The site on the acyl-coenzyme A thioesterase THEM4 poses an awkward chemical problem. It is mostly β-strand surface, where a few aliphatic side chains and a tyrosine lie among lysines, glutamates and an arginine. A binder has to cover the nonpolar parts while leaving the neighbouring charges either paired or in water.

The target sequence is: MMSQWQEIPSYPTCFVCGDKNPIGLKMKFRAKGKMVRAEFIAKPEHCGYQGIVHGGIISAILDEGMGWTGWLQLEKYYLTVELKIRLKKSMRAGEKYHFEGKLVRKLGKIYVAEGTITDTNGELYAEGEGKYYITDF

The starting design, an 85-residue minibinder, is: GVDVDVDVDVSVGLSISVFVDDDGNIILVVTIVVKVKGGDKHRRRYIDVYIEVDKKGNKTIIISITDIDENGDSETIEYTIYIPN

The predicted pose of the binder on its target:
Amino acid sequence: MMSQWQEIPSYPTCFVCGDKNPIGLKMKFRAKGKMVRAEFIAKPEHCGYQGIVHGGIISAILDEGMGWTGWLQLEKYYLTVELKIRLKKSMRAGEKYHFEGKLVRKLGKIYVAEGTITDTNGELYAEGEGKYYITDF
Amino acid sequence: GVDVDVDVDVSVGLSISVFVDDDGNIILVVTIVVKVKGGDKHRRRYIDVYIEVDKKGNKTIIISITDIDENGDSETIEYTIYIPN
């Protein structure tokens, strides 16, 4: 049986993935093995300077996606412990961007993931590393 | 000739994280990352020390070495040490 991309369930009111959050990003994440991907097109309400996506929005996308890398592997809940982000290029409203994250390693109750955001041409706009605490909620 | 590629680049990073979990345990993670880049090939080694101290002072120490080769494939060796208070 070939491994397939699986849709990750959303939490209804999550700022990033929730369908019921009226101010949320409503992103859909898919997972395959240790990998997570999603697409993002920003609206004007997601901008700081006119037309320029706010760095906090980009950070939230990276955090959410990197956190989900543990979902298929660990089947547990997680909390962000540490988030390191580098913003390399300004993202613009109306343009399509691609998140990709991967689970890099697990260490006790912590797992570490890496993530990138690129445009459709593969140009790198942002990258991150996150540490996530595994919990049994 | 010399087998060492003169374009080899080595960088070393250090990271320290401290967190108190839901049970009140103190979790400390120290990571040394060694990155080796030669031409188009990249390799990484993570040396992690994870220390969990419970409320009674008992310590769980995990020492982990994770190698990631140029193809992105990883292998991990892990040692666990328990030190009661």

Every effect on binding described here comes from a calculation on a modelled structure, and none from an experiment. Each variant is made from, and compared with, the best design so far, called the reference. The binder residues discussed are all numbered 78 or lower, and the target residues 79 or higher.

## Variant 1: positions 17 and 46

Ser17Thr alters a strand 1 serine that hydrogen-bonds to target Glu82 and Lys131. Tyr46Phe, on strand 3, removes the hydroxyl from a tyrosine that rests on target Arg105 and hydrogen-bonds to Glu114. The variant is predicted to bind more tightly and becomes the reference.

Thr17 keeps both hydrogen bonds. Phe46 gives up Glu114 but lies against Val104 as well as Arg105, while binder Ile27 slips off target Tyr133. Extra nonpolar contact and threonine's preference for strands may both help, though their shares cannot be separated.

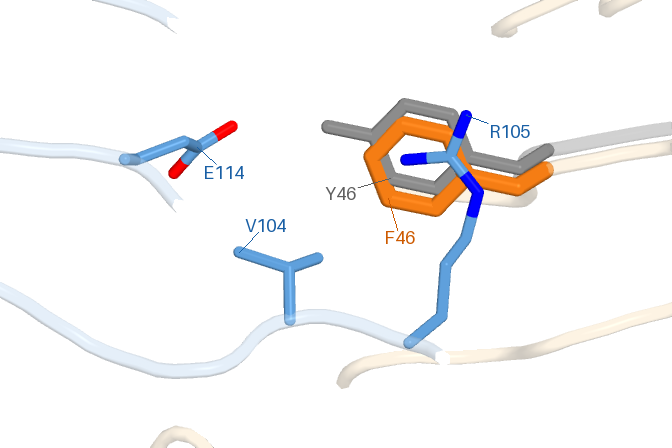
Tyr46Phe beside target Val104, Arg105 and Glu114, with the old side chain gray, the new one orange and target residues blue. The close-ups each come from a single predicted structure, whose polar contacts are dashed; the text follows the consensus of the predictions, so the two can differ.

## Variant 2: positions 29 and 50

Val29Ser replaces a strand 2 valine that grazes target Leu107 and Ile110. Tyr50Arg replaces a strand 3 tyrosine that covers target Leu107 and Gly108 and hydrogen-bonds to the Lys109 backbone. The pair is predicted to impair binding severely and is dropped.

The model gives no reliable placement of the binder, so there are no new contacts to read. Plausibly, the swaps strip nonpolar cover from Leu107 while bringing positive charge to an already basic region.

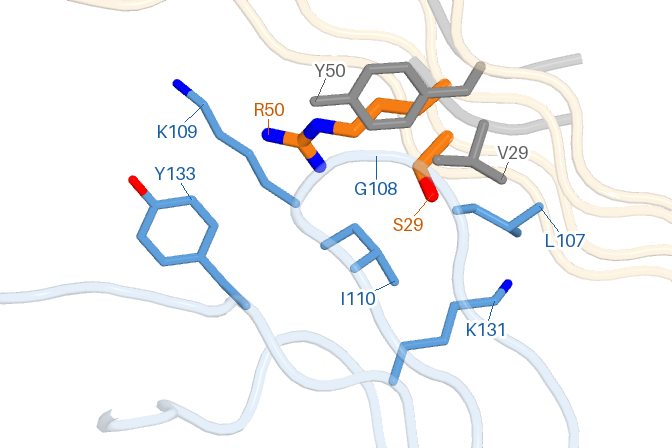
Tyr50Arg and Val29Ser laid onto the reference's pose, with target Leu107, Gly108, Lys109 and Ile110.

## Variant 3: positions 19 and 78

Phe19Leu changes a strand 1 ring that contacts target Val81, Ile110 and Tyr133, and Glu78Gln neutralizes a strand 5 residue with no stable partner on the target. Predicted binding improves, and both swaps are carried forward.

Leu19 retains Val81 and Tyr133 but loses Ile110, and binder Ile27 returns to Tyr133. Gln78 hydrogen-bonds to the backbone of target Lys106. An amide can donate a hydrogen bond where a carboxylate cannot, which may explain the gain, although neither swap is tested alone.

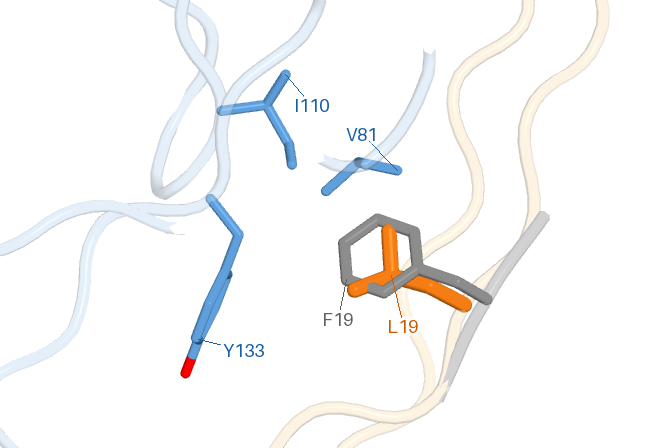
Phe19Leu with target Val81, Ile110 and Tyr133.

## Variant 4: positions 50, 52 and 78

Here Tyr50Leu, Glu52Lys and Gln78Glu come together. In the reference, Tyr50 lies along the target stretch from Leu107 to Ile110, its strand 3 neighbour Glu52 forms a salt bridge with Lys109, and Gln78 holds the Lys106 backbone. This variant is predicted to bind far more weakly, so the reference stands.

Leu50 reaches only Leu107, Lys52 finds no partner, and Glu78 merely brushes Leu107. Binder Ile62 gains contact with that leucine, but Asp21 and Ile27 both lose target Lys109. The likely cost is a general loosening around this loop, with backbone hydrogen bonds and salt bridges lost together.

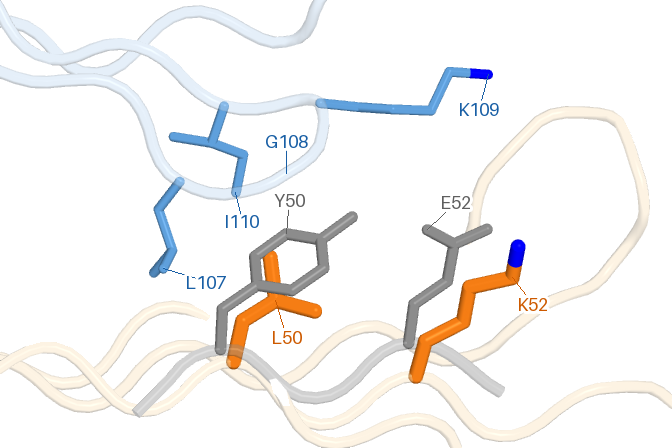
Tyr50Leu and Glu52Lys with target Leu107, Gly108, Lys109 and Ile110.

## Variant 5: positions 19, 35 and 42

Leu19Tyr puts a ring in place of the leucine touching target Val81 and Tyr133. Lys35Arg and His42Glu, on strands 2 and 3, change residues with no lasting target contact. The combination is predicted to improve binding and becomes the new reference.

Tyr19 meets the same two residues, Arg35 and Glu42 remain uninvolved, and binder Ile27 loses its contact with target Lys109. A broad ring may cover the patch better than leucine, but the contacts do not explain the gain.

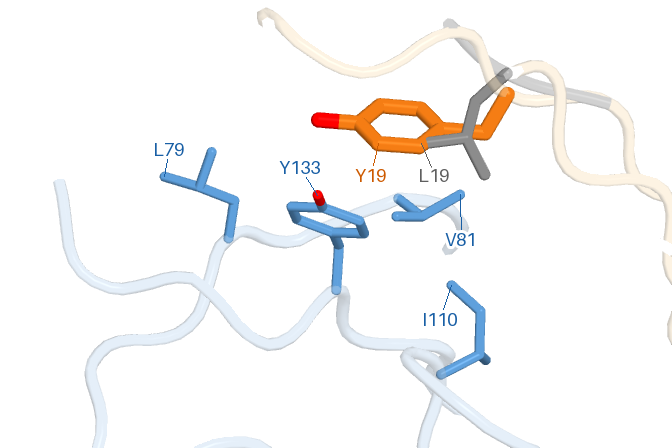
Leu19Tyr with target Leu79, Val81, Ile110 and Tyr133.

## Variant 6: positions 66 and 68

Thr66Ile and Ile68Val both lie on strand 4, where Thr66 skims target Val104 and Arg105 and Ile68 just reaches Val104. Binding is predicted to be much weaker, and neither swap is kept.

Ile66 settles against Arg105, Val68 falls out of contact, and binder Gln78 loses its hydrogen bond to target Lys106. The changes may shift the adjoining strand 5, which would help account for so large an effect from peripheral residues.

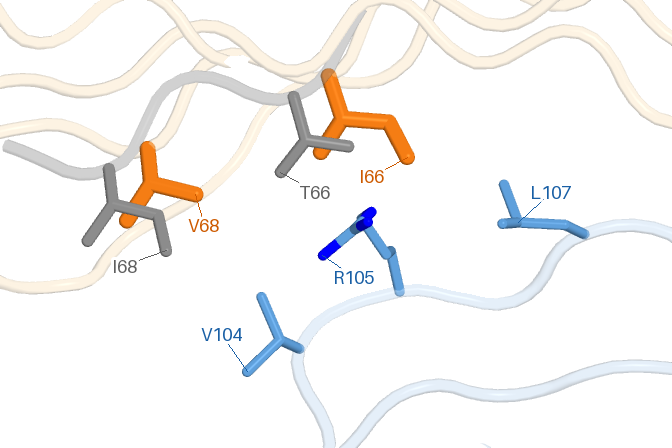
Thr66Ile and Ile68Val with target Val104, Arg105 and Leu107.

## Variant 7: positions 15 and 32

Ser15Asp adds a charge on strand 1, where the serine lightly touches target Lys84 and Lys131. Ile32Val trims a strand 2 residue outside the interface. Predicted binding is essentially unchanged, and the reference stays.

Asp15 forms salt bridges with both lysines but also sits close to target Glu82 and Glu129. Attraction and repulsion probably come near to cancelling on this mixed patch.

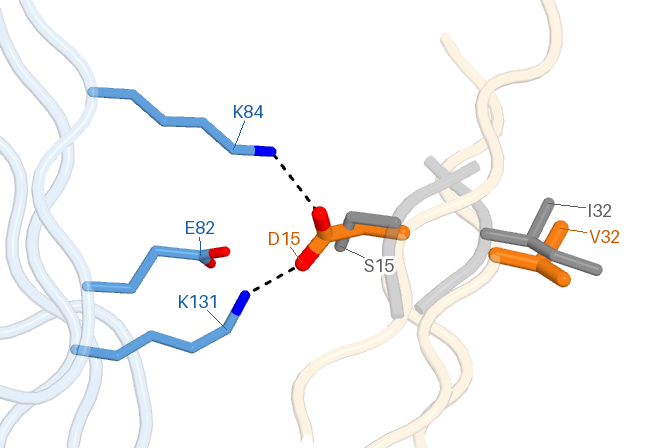
Ser15Asp and Ile32Val with target Glu82, Lys84 and Lys131.

## Variant 8: positions 27 and 74

Ile27Val shortens the strand 2 side chain that leans on target Tyr133, while Ser74Pro replaces a strand 5 serine with no regular target contact. Together they are predicted to impair binding greatly, and both are discarded.

Val27 only grazes Ile110 and Tyr133, Pro74 brushes target Leu103 and Val104, and binder Thr66 gains contact with Arg105. Thinner packing at Tyr133 is one plausible cause. Proline, which lacks a backbone NH, could also disturb its strand.

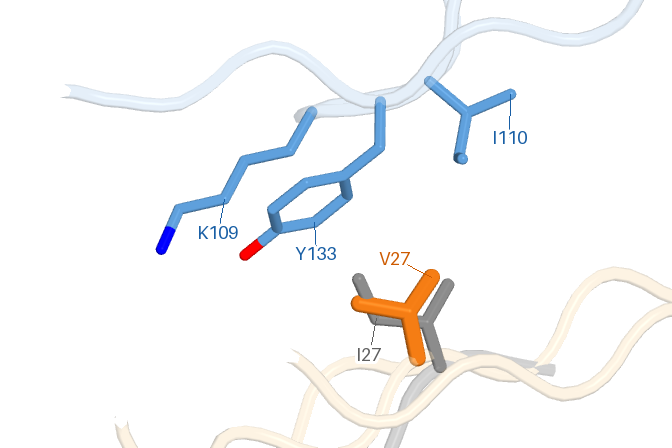
Ile27Val with target Lys109, Ile110 and Tyr133.

## Variant 9: positions 22 and 52

Asp22Gln changes a loop residue with no settled target contact, and Glu52Met removes the carboxylate paired with target Lys109. The variant is predicted to bind about as tightly as the reference and is not adopted.

Met52 keeps only a glancing contact with Lys109, while Gln22 gains a hydrogen bond to target Thr135. The new bond may offset the lost salt bridge, or both may be worth little.

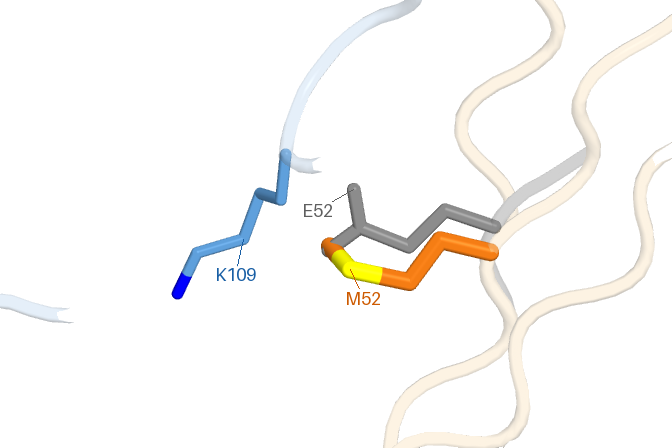
Glu52Met with target Lys109.

## Variant 10: positions 19 and 50

Tyr19Phe takes the hydroxyl off the ring on target Val81 and Tyr133. Tyr50Ala removes the side chain that covers Leu107 and Gly108 and bonds to the Lys109 backbone. The prediction is weaker binding, so the swaps are set aside.

Phe19 keeps both partners, whereas Ala50 hardly reaches Leu107. Binder Ile27 picks up target Ile110. The contacts point to the missing Tyr50 side chain, though a contribution from the Tyr19 hydroxyl cannot be excluded.

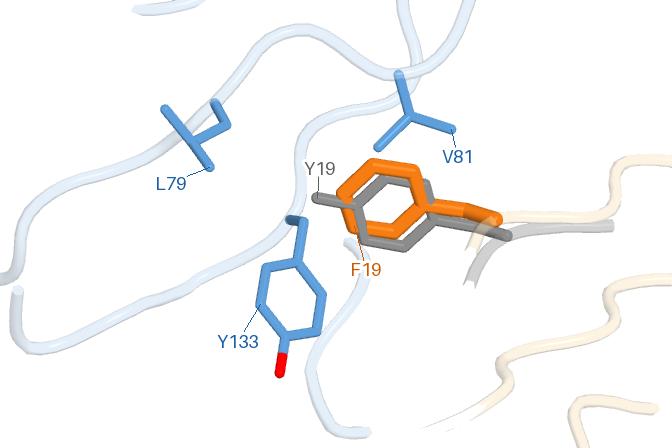
Tyr19Phe with target Leu79, Val81 and Tyr133.

## Variant 11: positions 2, 15 and 74

Val2Ile, in a loop, joins Ser15Asp and Ser74Pro. Of the old residues only Ser15 meets the target, faintly, at Lys84 and Lys131. The trio is predicted to bind far more weakly and is not kept.

No dependable arrangement of the complex emerges. Since none of these positions makes a substantial contact in the reference, the size of the loss is unexplained.

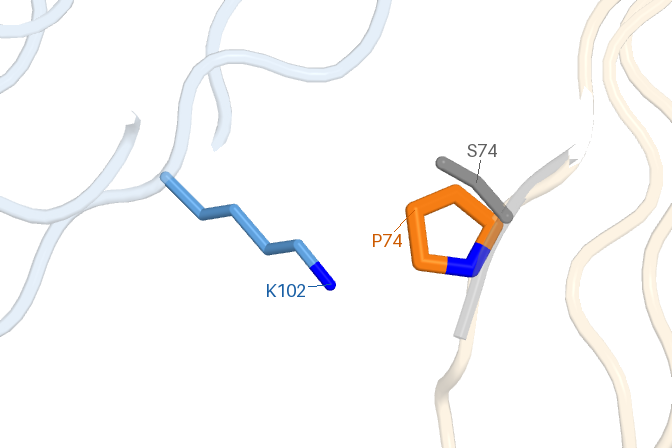
Ser74Pro laid onto the reference's pose, with target Lys102.

## Variant 12: positions 29 and 73

Val29Asp puts a carboxylate where valine skims target Leu107 and Ile110, and Asp73Glu lengthens a strand 5 residue with no persistent partner. A large loss of binding is predicted, leaving the reference in place.

Again the binder cannot be placed with confidence. Both variants with a polar residue at position 29 behave this way, suggesting that it sits where a polar group would shed water without compensation. Each carries a second swap, however.

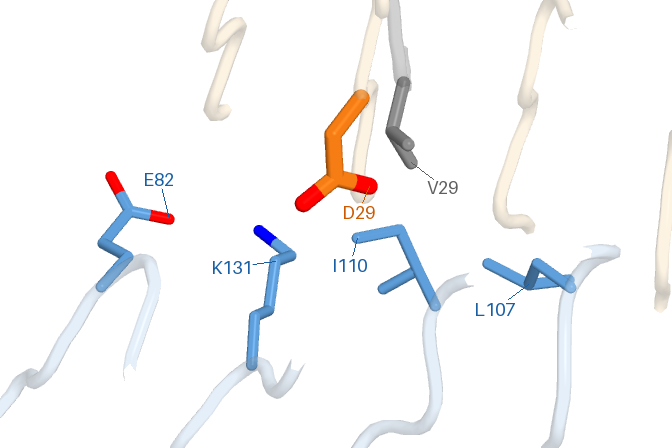
Val29Asp laid onto the reference's pose, with target Glu82, Leu107, Ile110 and Lys131.

## Variant 13: positions 15, 19 and 27

Ser15Asp, next to target Lys84 and Lys131, now accompanies Tyr19Leu and Ile27Val. Tyr19 and Ile27 both press on target Tyr133, and Tyr19 also on Val81. These swaps are predicted to impair binding and are dropped.

Asp15 again bridges the two lysines with the glutamates close by. Leu19 holds only Val81, and Val27 just touches Ile110. Neither reaches Tyr133, and uncovering that ring is the likeliest cost.

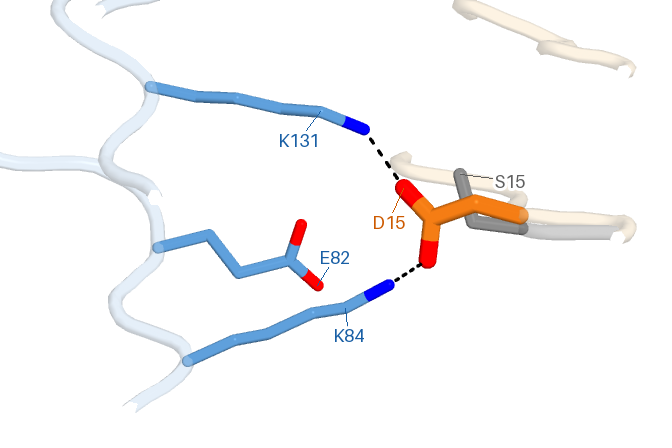
Ser15Asp with target Glu82, Lys84 and Lys131.

## Variant 14: positions 52 and 59

Glu52Arg reverses the charge paired with target Lys109, and Lys59Ile changes a strand 4 residue off the interface. The variant is predicted to bind more weakly, and the reference is retained.

Arg52 still lies against Lys109 but cannot form the salt bridge. Ile59 finds no target partner, while binder Thr66 gains contact with Arg105. Turning an attraction into a repulsion probably accounts for the loss.

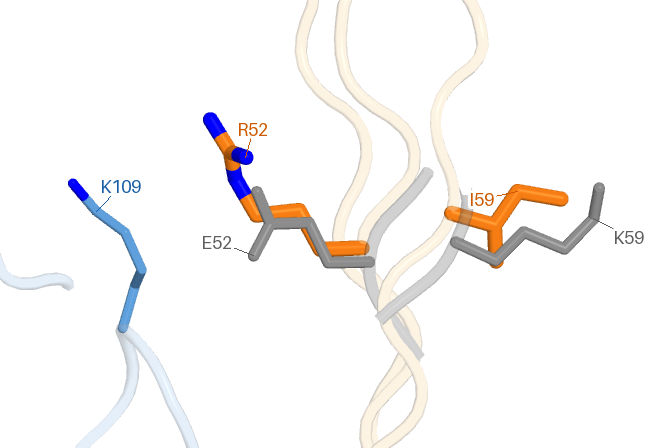
Glu52Arg and Lys59Ile with target Lys109.

## Variant 15: positions 15 and 52

Ser15Leu makes the residue beside target Lys84 and Lys131 nonpolar, and Glu52Lys replaces the salt-bridge partner of Lys109. Predicted binding is very much weaker, and neither swap goes forward.

The modelled complex is too uncertain to show contacts. Still, this is the third variant to lose ground with a positive residue at position 52, which fits repulsion by Lys109. Leucine among charged groups may add to the penalty.

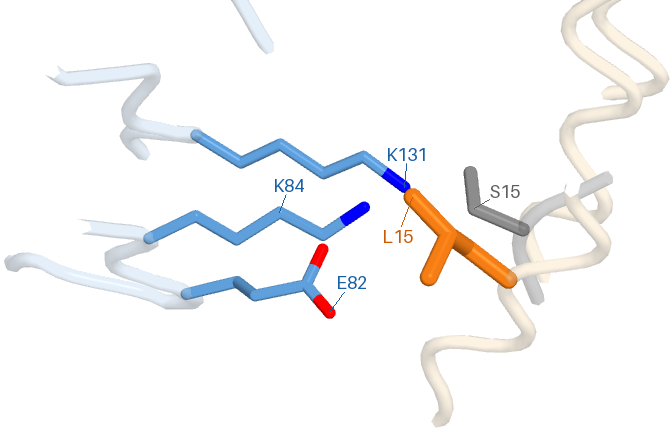
Ser15Leu with target Glu82, Lys84 and Lys131.

## Variant 16: positions 15 and 78

Ser15Leu is paired this time with Gln78Leu. The serine grazes target Lys84 and Lys131, and the glutamine hydrogen-bonds to the Lys106 backbone. The two swaps are predicted to impair binding and are left behind.

Leu15 makes only slight contact with target Glu129, and Leu78 has no stable contact. It seems that a hydrogen bond is surrendered with almost no packing in return.

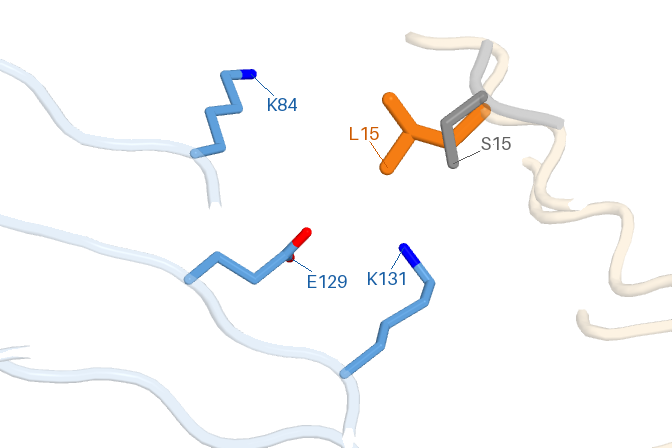
Ser15Leu with target Lys84, Glu129 and Lys131.

## Variant 17: positions 15, 19 and 74

This variant combines Ser15Asp, Tyr19Leu and Ser74Pro. Beforehand, Ser15 skims target Lys84 and Lys131, Tyr19 covers Val81 and Tyr133, and Ser74 has no firm contact. Little change in binding is predicted, and the reference remains.

Asp15 meets the same mixed charges, and Leu19 loses Tyr133. Pro74, however, rests on target Val104, and binder Asp73 gains a salt bridge to Lys102, which may compensate. Proline is thus tolerated in this setting, casting suspicion on Ile27Val in variant 8, though its own effect may depend on context.

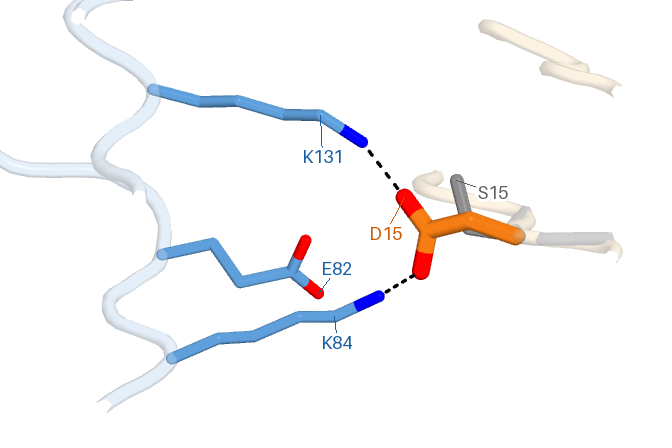
Ser15Asp beside target Glu82, Lys84 and Lys131.

## Variant 18: positions 52 and 78

Glu52Ala and Gln78His replace the partners of the target's Lys109 side chain and Lys106 backbone, respectively. The result is predicted to bind more weakly and is not retained.

Neither new residue engages the target consistently. Binder Ile27 gains contact with Ile110, apparently too little to repay the lost polar interactions.

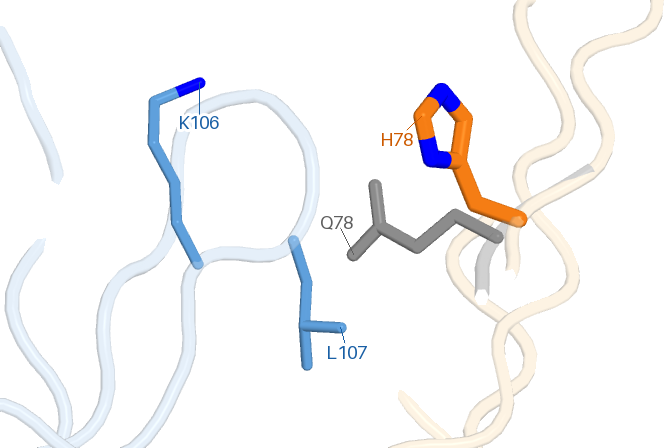
Gln78His with target Lys106 and Leu107.

## Variant 19: positions 19, 46 and 68

Tyr19Asn removes the ring from target Val81 and Tyr133, Phe46Tyr restores a hydroxyl to the ring on Arg105, and Ile68Tyr enlarges a residue that just reaches Val104. The set is predicted to impair binding sharply and is discarded.

New contacts are plentiful. Tyr46 hydrogen-bonds to target Glu114 and Glu129, Tyr68 lies on Val104, and binder Ser15, Asp22 and Thr31 bond to Glu82, Thr135 and Lys131, respectively. But Asn19 keeps only Val81, and binder Thr17 loses its hold on Glu82 and Lys131. Those losses probably outweigh the gains, since surface hydrogen bonds often just replace bonds to water.

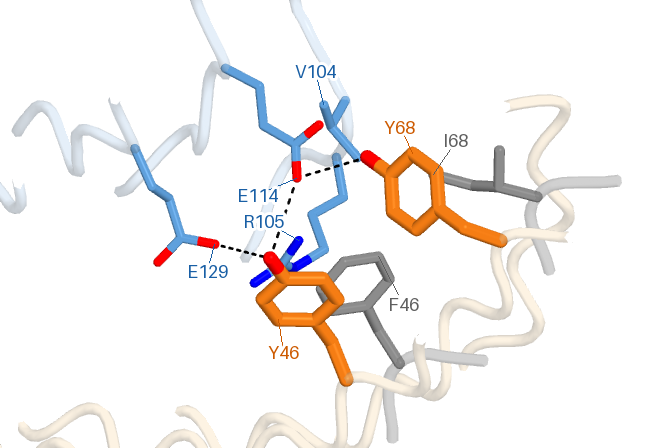
Phe46Tyr and Ile68Tyr with target Val104, Arg105, Glu114 and Glu129.

## The final design

The best design is variant 5, which carries Ser17Thr, Phe19Tyr (by way of leucine), Lys35Arg, His42Glu, Tyr46Phe and Glu78Gln. It is predicted to bind far more tightly than the starting design, and its interface is modelled with confidence.

Its sequence is: GVDVDVDVDVSVGLSITVYVDDDGNIILVVTIVVRVKGGDKERRRFIDVYIEVDKKGNKTIIISITDIDENGDSETIQYTIYIPN

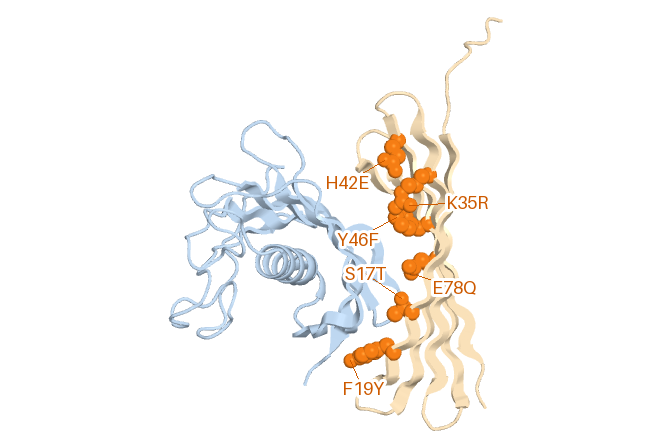
The whole final complex, with the target pale blue, the binder pale orange and side chains that differ from the start as orange spheres.

## What this target wants

The predictions favor generous cover of the nonpolar patches. Target Val81 and Tyr133 are best served by tyrosine at binder position 19 with isoleucine at 27, and Val104 and Arg105 by phenylalanine at 46. Tyrosine at 50 both covers target Leu107 and Gly108 and bonds to the Lys109 backbone, with a nonpolar residue at 29 nearby.

Around these, they favor matched polar partners: binder Thr17 for target Glu82 and Lys131, Gln78 for the Lys106 backbone, and Glu52 for Lys109. The final model also pairs binder Asp21 with Tyr133, Arg44 with Glu114, Asp48 with Arg105 and the Gly72 backbone with Lys102, though no swap tests these.

Because the swaps always come in groups, each preference is an inference. On that footing, the predictions argue against positive charge at 50 or 52, polar residues at 29, smaller side chains at 27 or 50, and new hydrogen bonds bought at the expense of Thr17's contacts or the packing on target Tyr133.